Scientist: The target is a Prevotella protein containing a CdiA C-terminal tRNA nuclease domain, possibly just one domain of it. The site is a largely hydrophobic set of strands bordered by loops, and the binder is a nanobody.

Target sequence: MYLDSEKSDKFKASTPDGKIEKFAMDVKTIGKTGKYIIKSTLEKASRQGARTVVLMQGTKKMTRQYVERQISLFQQKSPKRARDKMEYVIVVGASGNVHRHKLK

Starting binder: QVQLQESGGGLVQAGGSLRLSCAASAAISSFLTMGWYRQAPGKERAAAAAASRSGNTDAADSVKGRFTISRDNAKNTVYLQMNSLKPEDTAVYYCAALRRGGNFVLYWGQGTQVTVSS

Modelled complex:
Amino acid sequence: MYLDSEKSDKFKASTPDGKIEKFAMDVKTIGKTGKYIIKSTLEKASRQGARTVVLMQGTKKMTRQYVERQISLFQQKSPKRARDKMEYVIVVGASGNVHRHKLK
Amino acid sequence: QVQLQESGGGLVQAGGSLRLSCAASAAISSFLTMGWYRQAPGKERAAAAAASRSGNTDAADSVKGRFTISRDNAKNTVYLQMNSLKPEDTAVYYCAALRRGGNFVLYWGQGTQVTVSS
Repeated sequence: MYLDSEKSDKFKASTPDGKIEKFAMDVKTIGKTGKYIIKSTLEKASRQGARTVVLMQGTKKMTRQYVERQISLFQQKSPKRARDKMEYVIVVGASGNVHRHKLK
Repeated sequence: QVQLQESGGGLVQAGGSLRLSCAASAAISSFLTMGWYRQAPGKERAAAAAASRSGNTDAADSVKGRFTISRDNAKNTVYLQMNSLKPEDTAVYYCAALRRGGNFVLYWGQGTQVTVSS
């Protein structure tokens, strides 16, 4: 199972920002909102080995407040194994705004 | 700065196919994520598909199974293969690329029109 089509660069993880560039990164388009949509997305990405998840905004209902609540739920209620692995959530807004959420 | 130029849009009958291209003025291996947003008339711009540098891809539920995103690092180009097109796919399609610097920087193309007639 590969998160990319080439060898992983995770052996080059010398800094937190270097890790964001070198390790498995999951990308998801978010077209709906609900109680646990992003929390569940982060849990699934963590199970697949991702340490950074990029969320592409697919609905205006995916507000900064909604994302922050979902990250908080993930950090408070998701399994420790999932929480301990995730480092960044990056939101790419349809209006051009980019927000980085550092979890660790 | 990085420039992104979309091409491949046009008029197509429902059920048809188009392939959009997004050529970058910098090596696309330097982008963490590249993707396509679209904006239909009277609608908000919304993500349609994305690909991470590590090869992970995703597409919006409304286009899953019909749209496929791919990257060609040698040509510095990202493609969107659009099959089984529907009138509701009519939109301006924008290429976007996310690059890490001191902060994250997002680049946009100018857009290419896709019109799907019934």

How do they meet?

Colleague: Numbering each chain sequentially, with no antibody scheme, binder CDR2 follows target Met25 to Thr29, while CDR1 and the framework cover target Met56. CDR3 reaches target Ile90, Val92 and Val98. All structures and binding effects here are computed, not measured.

Scientist: After T33V/S54N, does the binder attach better?

Colleague: Yes, it is predicted to attach better, making this the incumbent, the design that further edits build on. In CDR1, Val33 keeps threonine's contacts with target Val54 and Met56 and adds Val27. In CDR2, Asn54 hydrogen-bonds to the target's Met25 backbone, as serine does. Replacing a hydroxyl with a methyl plausibly suits the hydrophobic patch, but neither edit is isolated.

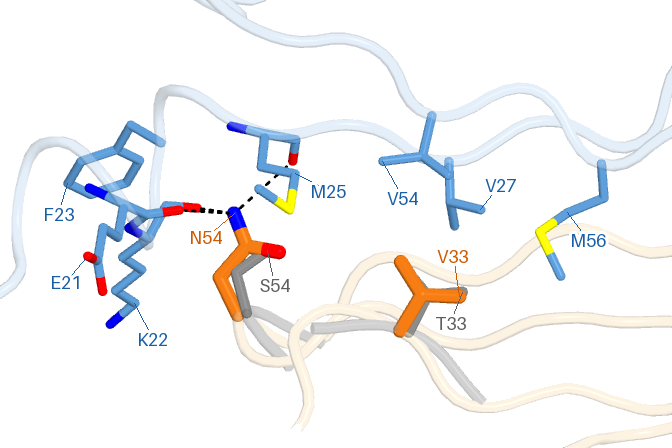
T33V/S54N is shown with old side chains gray, new ones orange, and target residues, including Met25, Val27, Val54 and Met56, blue. In every panel, a dashed line is a polar contact in that particular model; some don't hold up in repeat predictions, and the text doesn't count them.

Scientist: Does G101D/F104S give better affinity than the incumbent has?

Colleague: No, predicted affinity is about equal, so the incumbent stays. In CDR3, Ser104 loses phenylalanine's packing against target Ile90, keeps Val98 and hydrogen-bonds to target Arg100. Binder Asp101 grazes target Asp17, which gains a bond to the binder's Gly102 backbone. New polar contacts may offset lost packing.

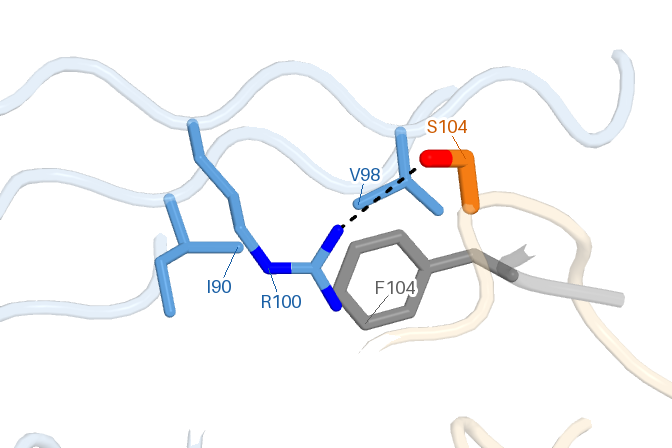
F104S is shown with target Ile90, Val98 and Arg100.

Scientist: Is binding impaired by D58Q?

Colleague: Yes, severely, in the prediction. Asp58 in CDR2 rests against target Lys28 and hydrogen-bonds to both the backbone and side chain of target Thr29. Glutamine touches both residues but makes neither bond. The short carboxylate probably supplies the geometry these bonds need, and its charge may suit the lysine.

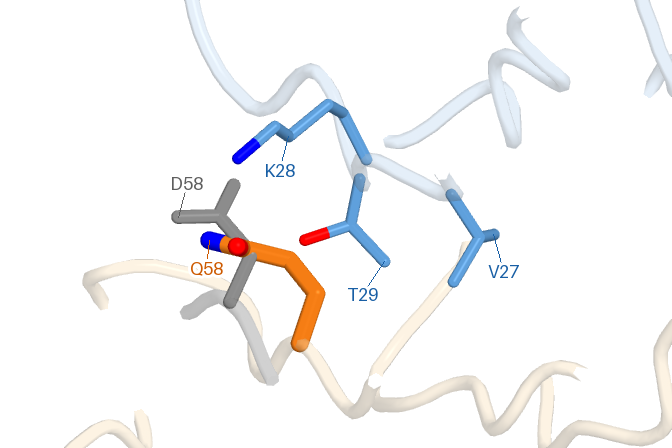
D58Q is shown with target Val27, Lys28 and Thr29.

Scientist: Does S52Y reduce affinity?

Colleague: Yes, computed affinity drops sharply. Ser52 in CDR2 sits against target Val27, and tyrosine keeps that contact while adding Met25. The contacts alone don't explain the loss, though the ring may be too bulky here.

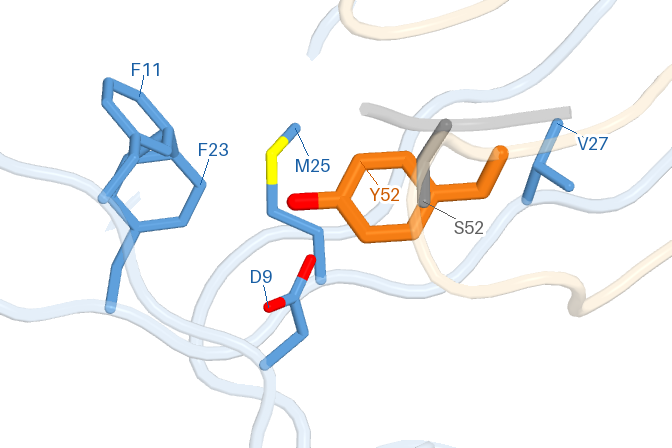
S52Y is shown with target Phe23, Met25 and Val27.

Scientist: Does G101R strengthen binding?

Colleague: No, modelled binding stays about the same. Neither glycine nor arginine at this CDR3 position holds a steady target contact, so the added charge apparently finds no partner.

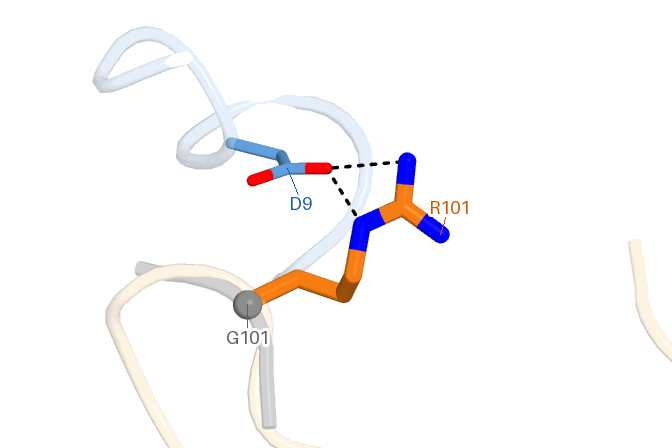
G101R is shown near target Asp9, with the old binder laid onto the new pose.

Scientist: With R53K/R100K, does the binder attach better?

Colleague: No, it is expected to attach about as before. In CDR2, Lys53 loses arginine's faint touch on target Glu21. Binder Arg100 bonds to the target's Leu3 backbone but lies near the target's own Arg100, whereas Lys100 rests on target Gly18. Losing a bond and easing repulsion may cancel out.

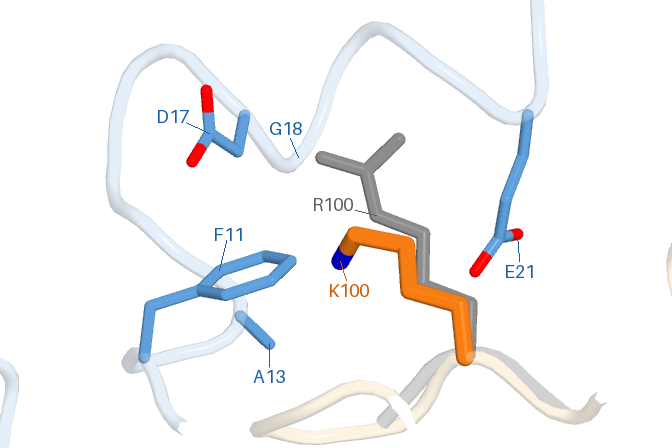
R100K is shown near target Asp17, Gly18 and Glu21, with the old binder laid onto the new pose.

Scientist: Does D58Y/L106F improve on the incumbent's affinity?

Colleague: No, predicted affinity is far poorer. The variant cannot be placed reliably, so its contacts are unknown. It replaces both Asp58, which bonds to target Thr29, and CDR3's Leu106, which covers target Val92, Gly96 and Val98. Given D58Q, losing the aspartate is a plausible contributor.

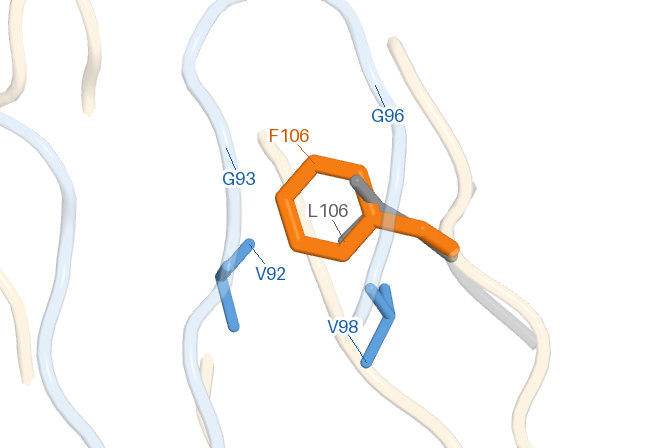
L106F is shown near target Val92, Gly96 and Val98, with the variant laid onto the earlier design's pose.

Scientist: Does G101F impair binding?

Colleague: No, binding is predicted to be preserved. Like glycine, phenylalanine finds no lasting contact. Binder Arg53 settles against target Glu21, without evident benefit.

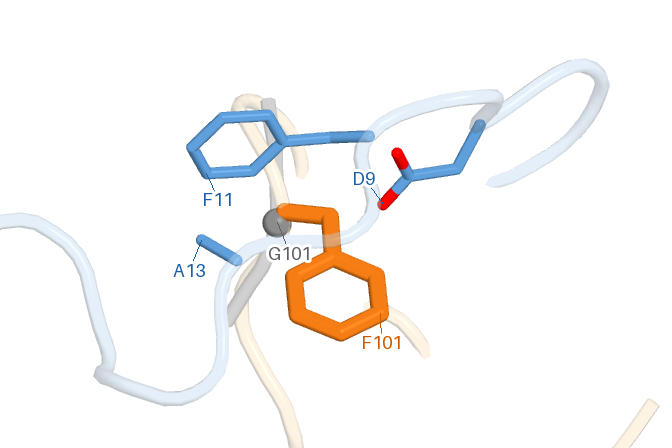
G101F is shown near target Asp9, Phe11 and Ala13, with the old binder laid onto the new pose.

Scientist: Does R53K alone lower affinity?

Colleague: No, computed affinity seems steady. Arginine only brushes target Glu21 and lysine has no stable partner, suggesting that this contact contributes little.

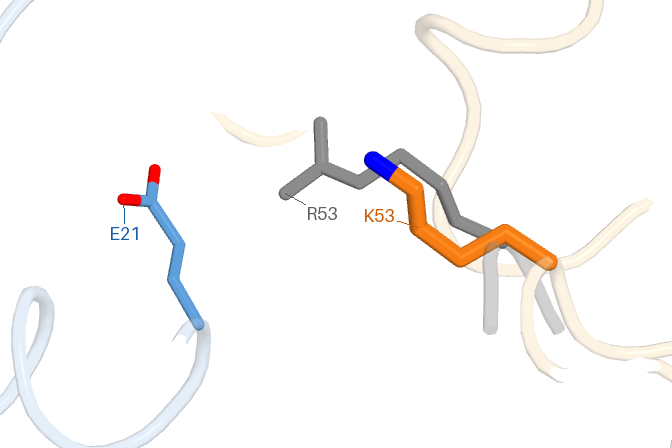
R53K is shown with target Glu21.

Scientist: Does G101L/L106F make binding stronger?

Colleague: No, modelled binding gets weaker. Binder position 101 still has no steady contact, while Phe106 keeps target Val92 and Gly96 but loses Val98. Binder Arg45 also leaves target Ala94, although binder Asp61 gains a salt bridge to target Lys32. Since other edits at 101 are tolerated, the ring's fit at 106 is the likelier problem, but it isn't isolated.

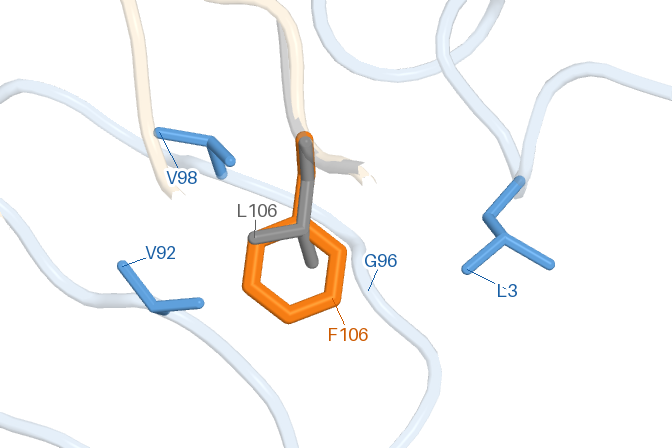
L106F is shown near target Val92, Gly96 and Val98, with the old binder laid onto the new pose.

Scientist: After A59H, does the binder attach more firmly?

Colleague: No, the prediction is about as before. Ala59 in CDR2 hydrogen-bonds through its backbone to target Thr29, which histidine only skims. The neighboring bonds from binder Asp58 and Ala60 may be enough to hold this stretch.

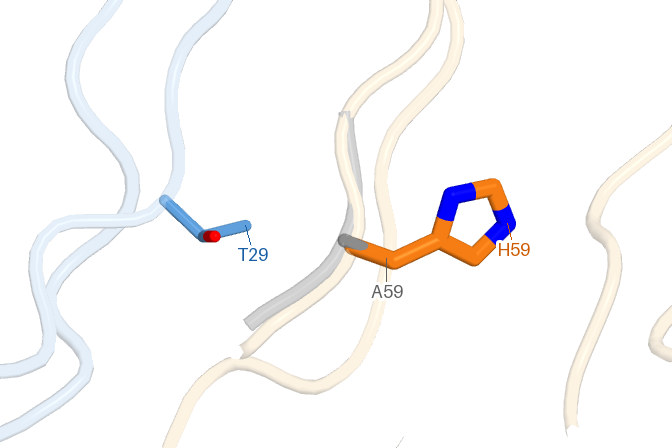
A59H is shown with target Thr29.

Scientist: Does F104L give better affinity than the incumbent's?

Colleague: Yes, predicted affinity is better, and F104L joins T33V/S54N in the incumbent. Leucine meets the same target residues as phenylalanine: Ile90, Val98 and Arg100. The contacts therefore don't explain the gain, though a smaller, branched hydrophobic side chain may fit more comfortably.

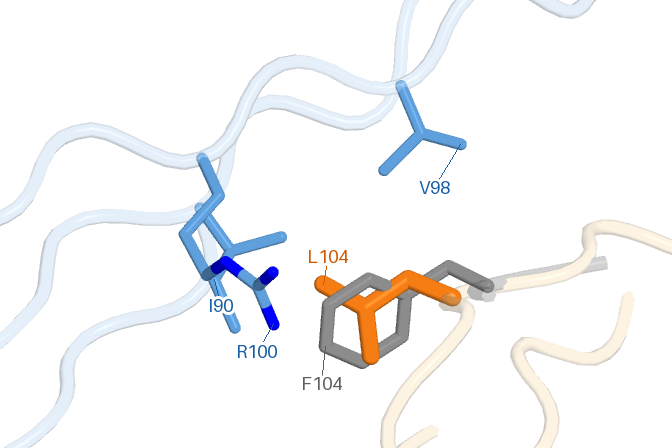
F104L is shown with target Ile90, Val98 and Arg100.

Scientist: Is binding impaired by R53S/R100Y?

Colleague: Not at all; it is predicted to be enhanced, and both edits carry forward. Beforehand, the two binder arginines only graze the target around Asp9. Tyr100 now lies along target Gly18, Lys19 and Ile20, bonding to the Gly18 backbone, while Ser53 lightly touches target Lys22 and Met25. Binder Ser29, Leu32 and Asn54 also gain contacts with Lys22. Removing two positive charges may help the binder engage this lysine-bearing loop, though neither edit can take sole credit.

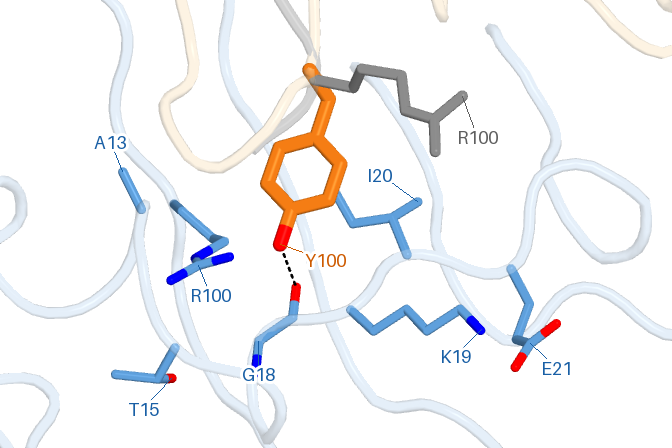
R100Y is shown with target Gly18, Lys19 and Ile20.

Scientist: Does A50M/N103V reduce affinity?

Colleague: Yes, computed affinity falls greatly. Ala50 in CDR2 nestles against target Val27 and Met56, and methionine retains only Met56. In CDR3, Val103 just reaches target Ser5, whereas asparagine has no steady contact. Crowding at 50 seems likely, but the edits aren't separated.

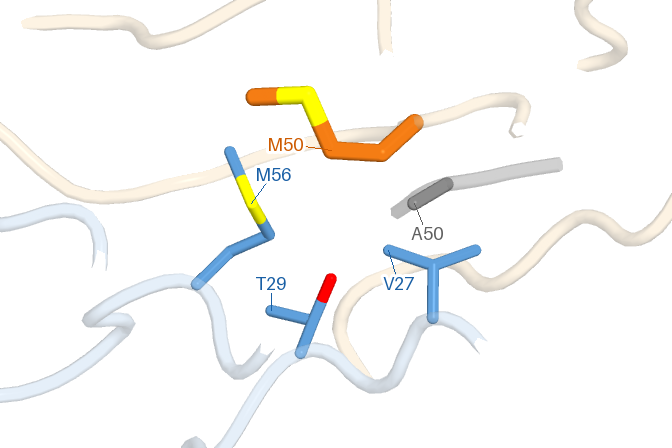
A50M is shown with target Val27, Thr29 and Met56.

Scientist: Does A50P/G102D strengthen binding?

Colleague: No, predicted binding gets much weaker. Pro50 loses both of alanine's contacts and merely brushes target Tyr2. Binder Tyr37, Ala47 and Ser52 lose their packing against target Val92, Thr29 and Val27, respectively. CDR3 position 102 has no steady contact either way. Proline may distort the binder's strand, although replacing the flexible glycine could also matter.

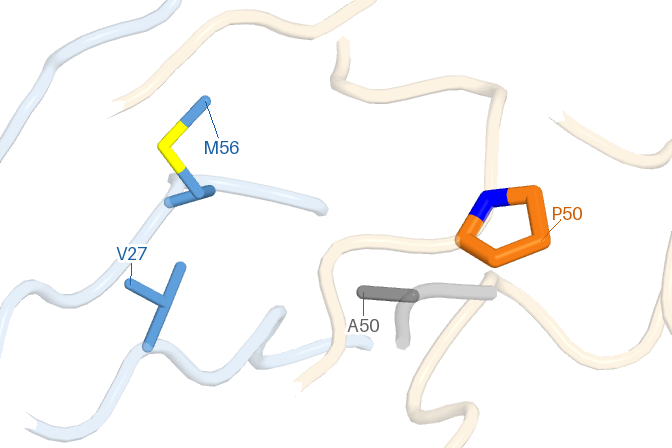
A50P is shown with target Val27 and Met56.

Scientist: With S30E/Y100D, does the binder attach better?

Colleague: No, it is expected to attach about as before. In CDR1, Glu30 gives up serine's slight touch on target Lys22. Asp100 loses tyrosine's contacts with target Gly18 but keeps Lys19 and bonds to the Ile20 backbone. This loop can apparently be held without an aromatic ring.

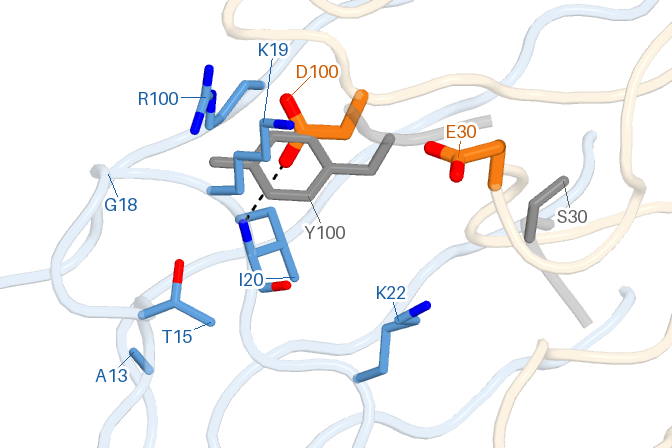
S30E/Y100D is shown with target Gly18, Lys19, Ile20 and Lys22.

Scientist: Does S29E offer better affinity than the incumbent has?

Colleague: No, modelled affinity is about equal. Ser29 in CDR1 bonds through its backbone to target Lys22, while glutamate hardly reaches that residue and forms no salt bridge. Binder Tyr100 also loses its bond to target Gly18, so neither bond appears essential.

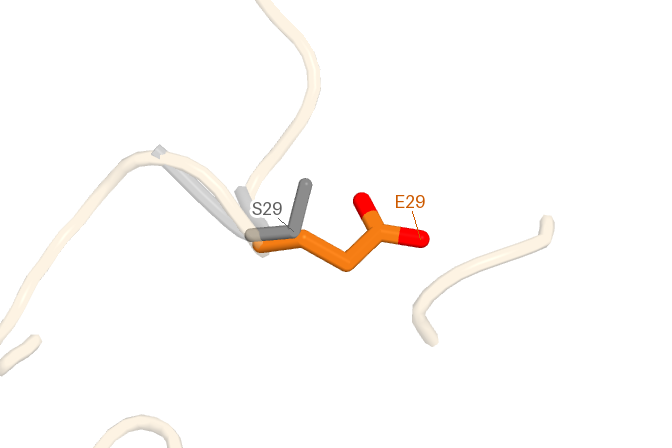
S29E is shown with no target residue close enough to draw.

Scientist: Which design is best overall?

Colleague: The one carrying T33V/R53S/S54N/R100Y/F104L. It is predicted to bind far better than the start, with a confidently modelled interface.

Final binder: QVQLQESGGGLVQAGGSLRLSCAASAAISSFLVMGWYRQAPGKERAAAAAASSNGNTDAADSVKGRFTISRDNAKNTVYLQMNSLKPEDTAVYYCAALRYGGNLVLYWGQGTQVTVSS

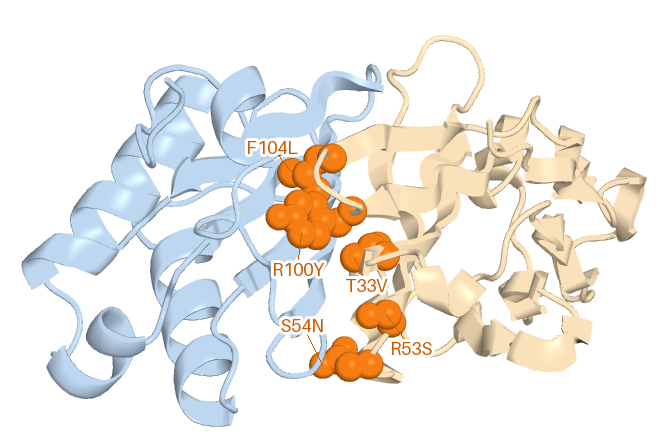
The final complex is shown with the target pale blue, the binder pale orange and side chains that differ from the start as orange spheres.

Scientist: What does this target want from a binder?

Colleague: The predictions favor compact hydrophobic side chains over its strands: binder Val33 and Ala50 against target Val27 and Met56, and binder Leu104 and Leu106 around target Val98. Framework Tyr37, Ala47 and Trp108 extend that surface, though no variant tests them. In CDR2, they favor a small Ser52, Asp58 bonding to target Thr29, and Asn54 bonding to the target backbone. Near the target's Gly18 to Lys22 loop, they favor binder Ser53 together with a residue at 100 that can pack and hydrogen-bond, such as tyrosine or aspartate.

The edits tried at binder positions 29, 30, 59 and 101 bring no predicted gain. The predictions argue against replacing Asp58 or putting a large ring at 52 and, from paired edits only, against methionine or proline at 50 and phenylalanine at 106.